# Swaps in a nanobody against a PemK/MazF family toxin

The starting design was a 113-residue nanobody (VHH) lying across strands, a helix and a loop of a type II toxin-antitoxin system PemK/MazF family toxin from Alphaproteobacteria. All structures were modelled and all binding effects predicted from them, not measured.

Target: MTERPAPPLPEPGDLWDYPYLWAWQAERGEEEGRKNRPCAVALAVRKHQGQTEVILLPVTSQQPPAERSCVEVPEIERKRAGLDELIRLWVICDEFNADLPEQSYYFEPHGRLGAFSRSFTKILQSALAKAIRSRRAITINRR

Starting design: QVQLQESGGGLVQAGGSLRLSCAASGNTRSLILMGWYRQAPGKEREFVAAITRGGITWYADSVKGRFTISRDNAKNTVYLQMNSLKPEDTAVYYCASVFGPYWGQGTQVTVSS

In silico complex, binder last:
Amino acid sequence: MTERPAPPLPEPGDLWDYPYLWAWQAERGEEEGRKNRPCAVALAVRKHQGQTEVILLPVTSQQPPAERSCVEVPEIERKRAGLDELIRLWVICDEFNADLPEQSYYFEPHGRLGAFSRSFTKILQSALAKAIRSRRAITINRR
Amino acid sequence: QVQLQESGGGLVQAGGSLRLSCAASGNTRSLILMGWYRQAPGKEREFVAAITRGGITWYADSVKGRFTISRDNAKNTVYLQMNSLKPEDTAVYYCASVFGPYWGQGTQVTVSS
């Protein structure tokens, strides 16, 4: 049997058509996303055993509520990434899906939509880190 | 429904080490990103470290190089190894599901000079 080369792994800044599972779906016990949507790869980190973990942030055309952490995608980035240039889009940065592309059926060979610039990718990474850092609990009422 | 229970806090001299544990029970499949936060008296709660199920980590600048977050997914347990402890690390340490609603009740760490 002839060994085929592995498809390219997702890289930071990539956009992939991905069956994103929203946090509210996961809280209801759903285990798979209902349908595909554009997702930005915020991070891709190679582990010791040759596996890669990727962090996927969902893109939405529905303006998020003010309390959510998100970044609006500038028109130039929508154009660069092959997204719809005529509508406003946001990347949600206070939830994500994590996956292992070498073992996942969700990264189809034709699923890559395009990529954001390096500078916009850094903005997404910073927004994710800020959302992680800003999480707090109510300390005087432990309930 | 998820319950988080911290352990491993205590009194330690400056320069010493402690290892905190956070055991999760219940529907733990939703625990993708787990973290540690701390609150010193009179201060706001601040981020310490976070880890994904696959081992990607984030650290506060004040603890980088001294603290290590790790995770045993089979045991549904997250750890915080704290080395080179300073009096400024004195706080109640809380385990949390970073983007979910779950928090532990906290464990006290006191670092004496």

Numbering is sequential along each chain rather than by antibody convention. In the binder's CDR2, T52 and the backbone of G54 hydrogen-bonded to target E53, while I56 and W58 covered a hydrophobic patch around target L43. Binder I32, L33 and F99 gathered around target F96. The framework also took part, with Y37, F47 and W103 lying along target I132 to A137.

## R29->K + A50->M + Y59->D + G100->W

This mutant ranked far lower than the starting design, which was kept. Binder R29 had formed a salt bridge with target E31, and the backbones of Y59 and G100 had bonded to target R133 and R135. The mutant could not be placed reliably, so no single swap could be blamed.

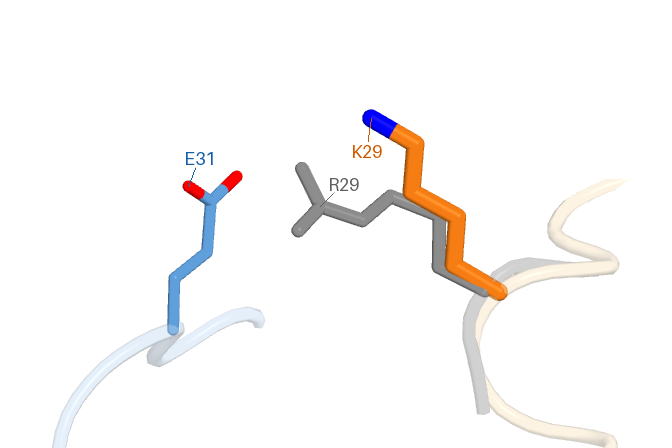
R29->K overlaid on the earlier pose near target E31, with the old side chain gray, the new one orange and target residues blue. Only one of the repeated predictions is pictured each time, with dashes for its possible hydrogen bonds; the text counts only contacts that most of the models share.

## I32->K + V98->I + F99->S + Y102->T

The modelled interface improved with these swaps, giving a new best design so far. Binder F99 had rested on a broad patch including target F96, L128 and I132. The pose shifted, and the small, polar S99 instead hydrogen-bonded to the backbone of target A137 and T139. Binder K32 lay against target T139 and I98 against target R135, which position 102 still only grazed. Trading bulk for backbone bonds may have suited this surface, though no swap was isolated. The shift also left binder R53 near the like-charged target R143.

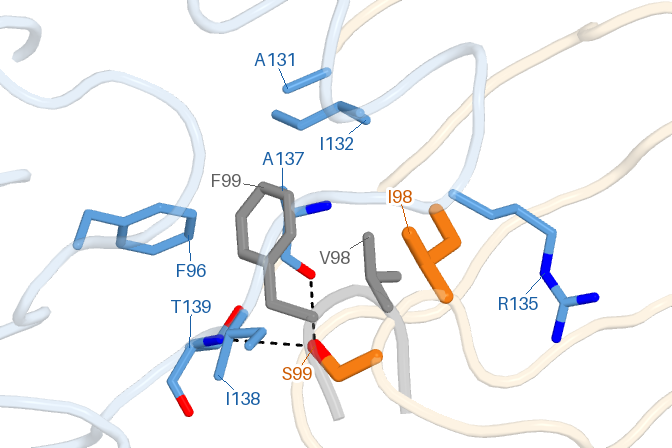
F99->S and V98->I, with target F96, I132, R135, A137 and T139.

## K32->L + T52->N + I56->G + W58->I

Predicted binding was much weaker with this set than with the best design so far, and no dependable pose emerged. Binder I56 had covered target L43, V45 and I55, and W58 target L43, A129 and I132. Shrinking both probably cost hydrophobic packing, although the residues contacting target E53 and T139 changed too.

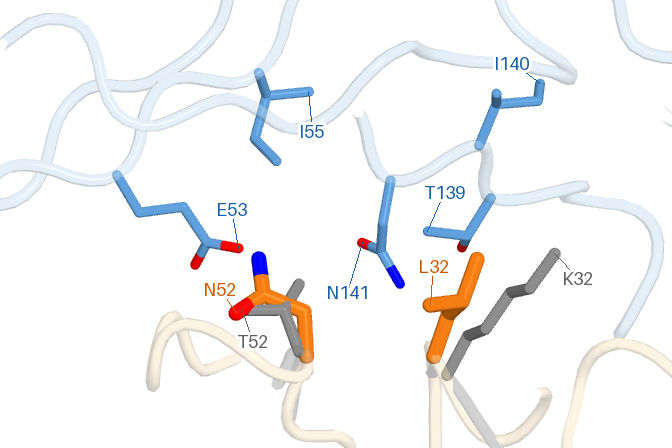
T52->N and K32->L overlaid on the earlier pose, with target E53, I55, T139 and N141.

## G54->K + I56->M

This pair was predicted to be very damaging. The backbone of binder G54 had bonded to target K47 and E53, and that of I56 to target E53. Glycine permits backbone angles that lysine disfavors, so the loop may have been distorted, but there was no trustworthy pose to check.

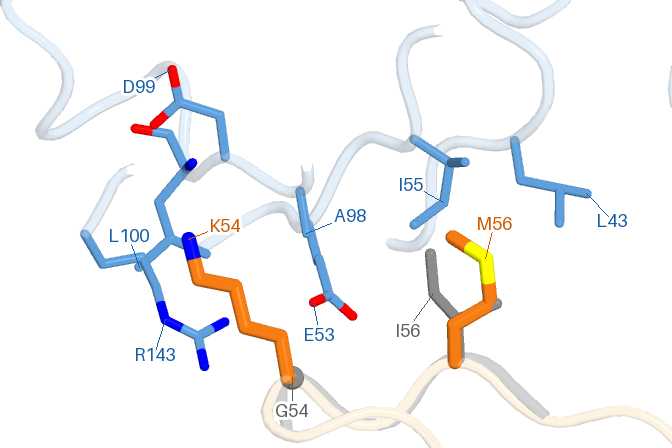
I56->M and G54->K overlaid on the earlier pose, with target L43, E53, I55 and R143.

## G55->M

The methionine mutant ranked lower and was dropped. Binder G55 had brushed target K47 and E53, whereas M55 brushed only E53, so the long side chain apparently found no useful packing. Binder R53 no longer sat near target R143, but any relief from repulsion did not rescue the mutant.

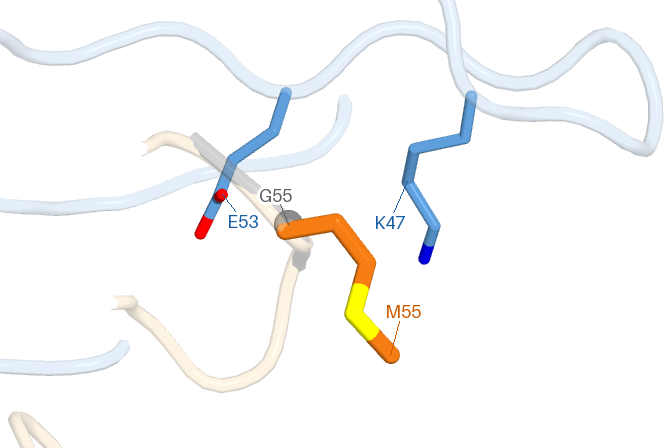
G55->M, with target K47 and E53.

## G54->Q + P101->Y

With these swaps the modelled interface deteriorated sharply, leaving the binder's placement uncertain. Binder P101 had only skimmed target R135, while G54 had made backbone bonds to target K47 and E53. Losing the glycine was again a plausible cause, though the bulky tyrosine could have contributed.

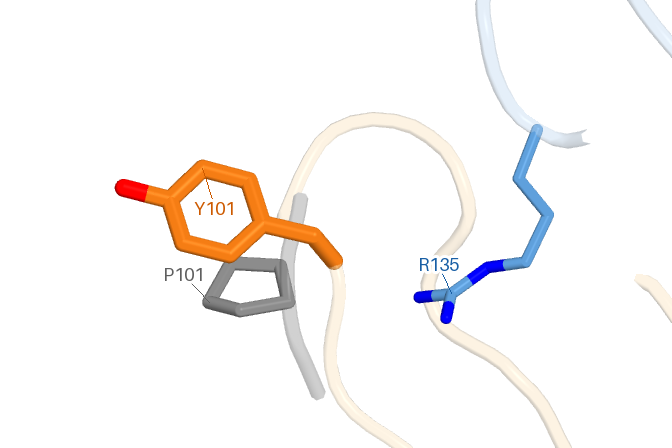
P101->Y overlaid on the earlier pose, with target R135.

## S97->K + S99->L

Replacing both serines was predicted to be very harmful. Binder K97 kept the backbone bond to target R135, and I98 gained one. Binder L99 lay against target A137, I138 and T139 but lacked serine's hydrogen bonds. That loss, or the new positive charge near target R135, may have outweighed the added contacts.

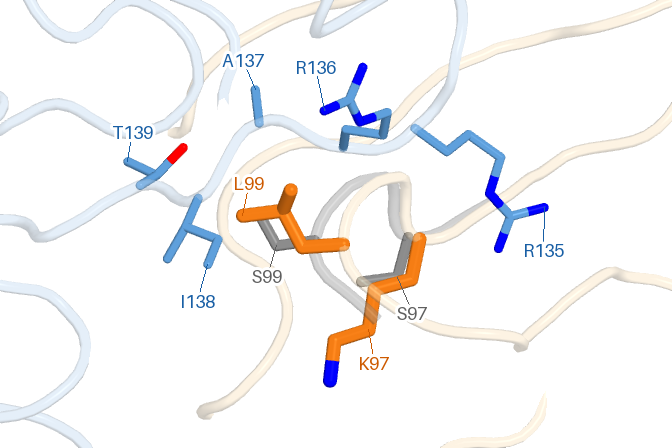
S99->L and S97->K, with target R135 through T139.

## L33->I

Predicted binding was weaker with isoleucine, so leucine stayed. Binder L33 had contacted target F96 and I132; I33 kept F96 but exchanged I132 for T139. Binder W58 gained packing against target I55 and L128, while S99 lost its bond to the backbone of target T139. Branching nearer the backbone may have fitted this spot less well.

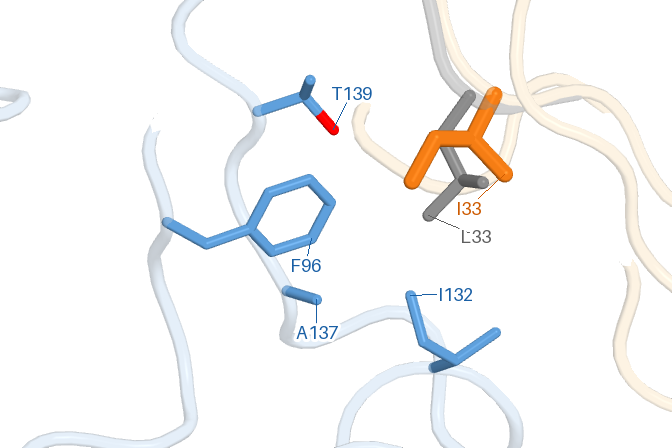
L33->I, with target F96, I132, A137 and T139.

## K32->T

This swap ranked lower than the best design so far. Binder T32 touched target T139, as lysine had, and also reached target N141. The contacts did not explain the decline.

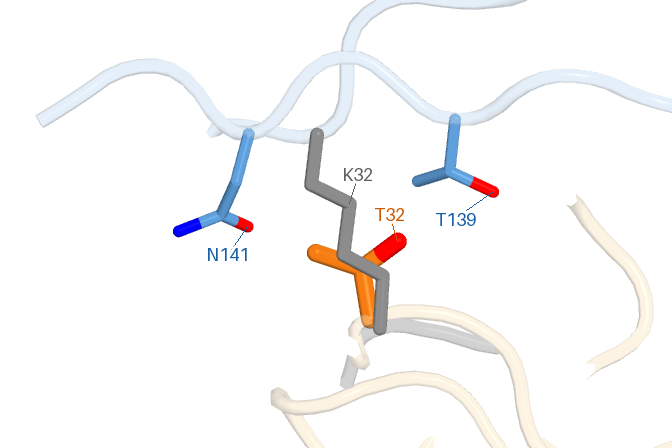
K32->T, with target T139 and N141.

## W58->Y

Tyrosine here was predicted to be highly damaging, and the complex could not be modelled with confidence. Binder W58 had bridged target L43 on a strand and A129 and I132 on the helix. A smaller, more polar ring probably could not cover the same hydrophobic surface, suggesting that being aromatic was not enough.

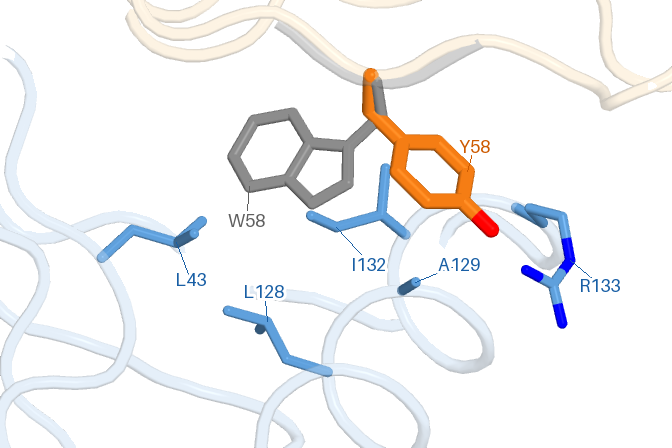
W58->Y overlaid on the earlier pose, with target L43, A129 and I132.

## T52->P + S99->D

The double mutant ranked far lower. Binder P52 lacked the hydroxyl with which threonine could bond to target E53, and binder G54 lost its bond to that glutamate too. Binder D99 only skimmed target A137 to T139, perhaps because a carboxylate cannot donate hydrogen bonds as serine does. Either site could have driven the result.

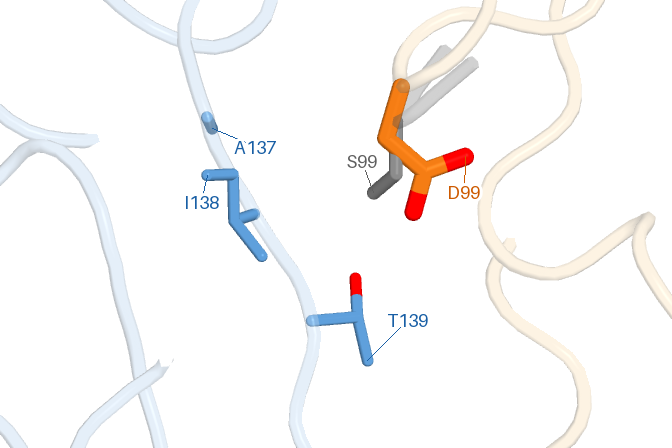
S99->D, with target A137, I138 and T139.

## G54->K + I56->F + A96->E + S97->Y

These swaps made predicted binding much weaker and yielded no reliable pose. Each enlarged a side chain, either at binder G54 and I56 beside target E53 or at binder A96 and S97 beside target R135. Crowding was a possible cause, but the effects could not be separated.

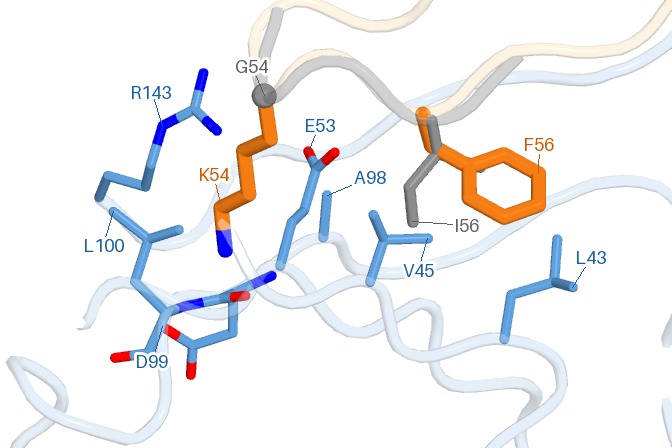
I56->F and G54->K overlaid on the earlier pose, with target L43, V45, E53 and R143.

## R53->N + I56->N

The paired asparagines were predicted to be advantageous and joined the best design so far. Binder R53 had sat near the positive target R143; neutral N53 instead hydrogen-bonded to target N141. Binder N56 gave up packing on target L43, kept it on V45 and I55, and added hydrogen bonds to the side chain and backbone of target E53. Less repulsion and better polar pairing probably outweighed the loss of binder S99's bond to target T139, although neither swap was tried alone.

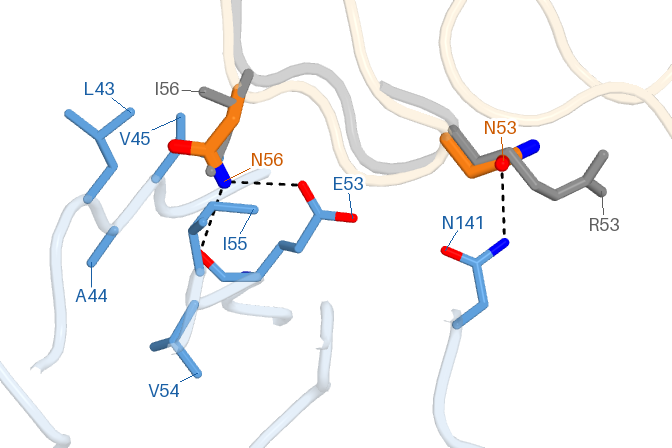
I56->N and R53->N, with target V45, E53, I55 and N141.

## G54->D + G55->K + A96->M + S99->R

Against the updated design, this mutant ranked far lower, with no convincing placement. Binder G54 had bonded through its backbone to target E53, which aspartate might repel. Binder G55, A96 and S99 had made only light contacts, but may have lacked room for long side chains.

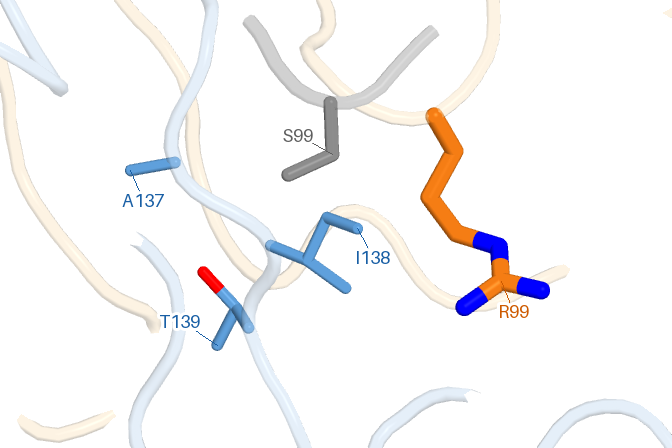
S99->R overlaid on the earlier pose, with target A137, I138 and T139.

## I98->V

Returning to valine was predicted to be tolerated, ranking about level, and isoleucine was retained. Binder I98 had leaned on target R135, whereas V98 bonded to it through the backbone. Binder Y37 lost its bonds to the backbone of target I132 and R133, so gains and losses may have cancelled.

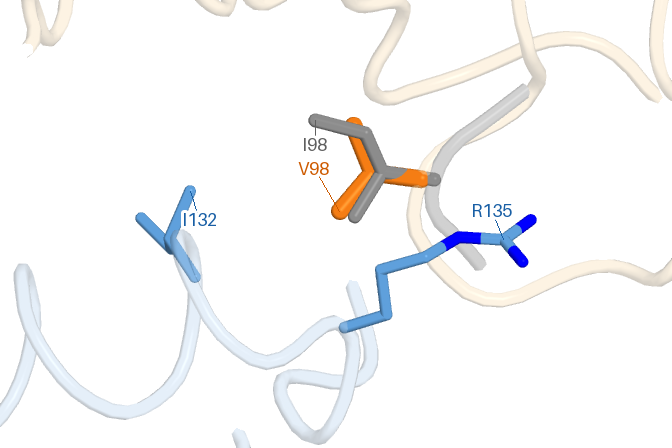
I98->V, with target I132 and R135.

## G100->P

The proline mutant ranked higher and became the best design so far. Binder G100 had made a backbone bond to target R135, while P100 had no consistent target contact. However, binder K32 now reached target N141, and S99 regained its bond to the backbone of target T139. Proline may have helped indirectly by restricting CDR3 to a favorable shape.

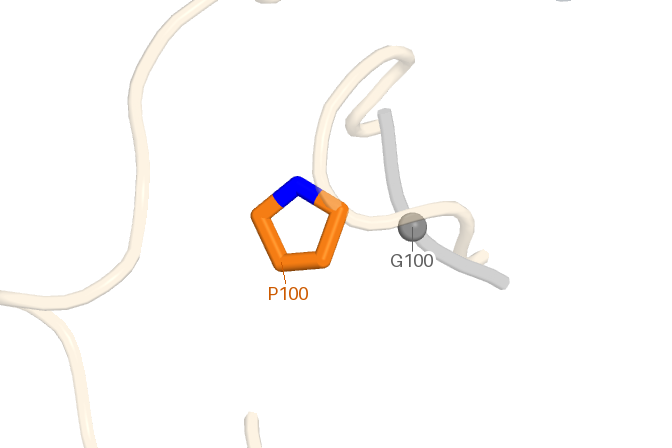
G100->P, with no target residue near enough to be drawn.

## L33->Y + G54->R + G55->N + W58->Q

This combination was predicted to be severely harmful and was not carried forward. Binder L33 and W58 had both packed against target I132, and G54 had bonded to target E53. More polar side chains on the hydrophobic patch and the loss of both glycines were plausible causes, but the pose was too uncertain to tell.

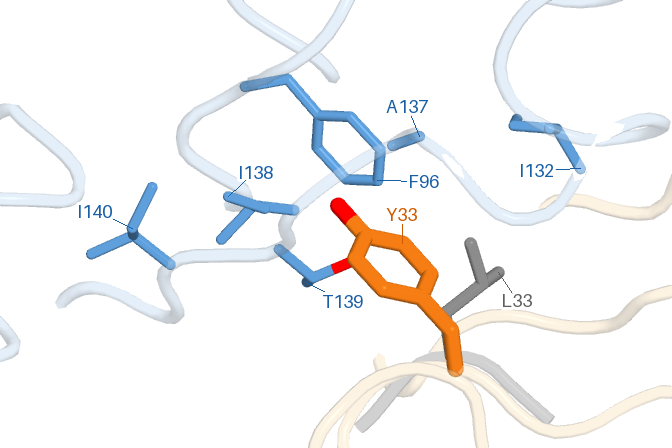
L33->Y overlaid on the earlier pose, with target F96, I132 and T139.

## The final design

The best design overall carried I32->K + R53->N + I56->N + V98->I + F99->S + G100->P + Y102->T. It ranked far higher than the start, and its interface was predicted with confidence.

Final design: QVQLQESGGGLVQAGGSLRLSCAASGNTRSLKLMGWYRQAPGKEREFVAAITNGGNTWYADSVKGRFTISRDNAKNTVYLQMNSLKPEDTAVYYCASISPPTWGQGTQVTVSS

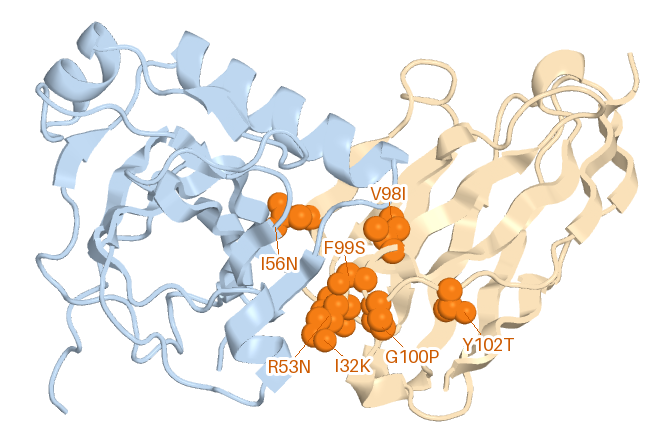
The whole final complex, with the target pale blue, the binder pale orange and side chains that differ from the start as orange spheres.

## What this target wants from a binder

The predictions favored hydrophobic cover around target I132, supplied by binder L33, F47 and W58. Even conservative swaps were unfavorable at 33 and, much more so, at 58. Framework Y37 and W103, never varied, lay against target R135, where either isoleucine or valine served at binder position 98.

Around target E53, the predictions favored hydrogen-bonding partners: binder T52, N56 and the backbone of G54. Neutral N53, introduced together with N56, paired with target N141 and replaced a positive charge near target R143. Along target T139, the preferred binder arrangement was lysine at 32 and a small hydroxyl side chain at 99, backed by proline at 100.

The predictions argued against replacing binder W58 or putting methionine at 55. Every mutant that replaced binder G54 or S99 also ranked far lower, always alongside other swaps, so the cautious choice is to avoid large or charged side chains at both positions.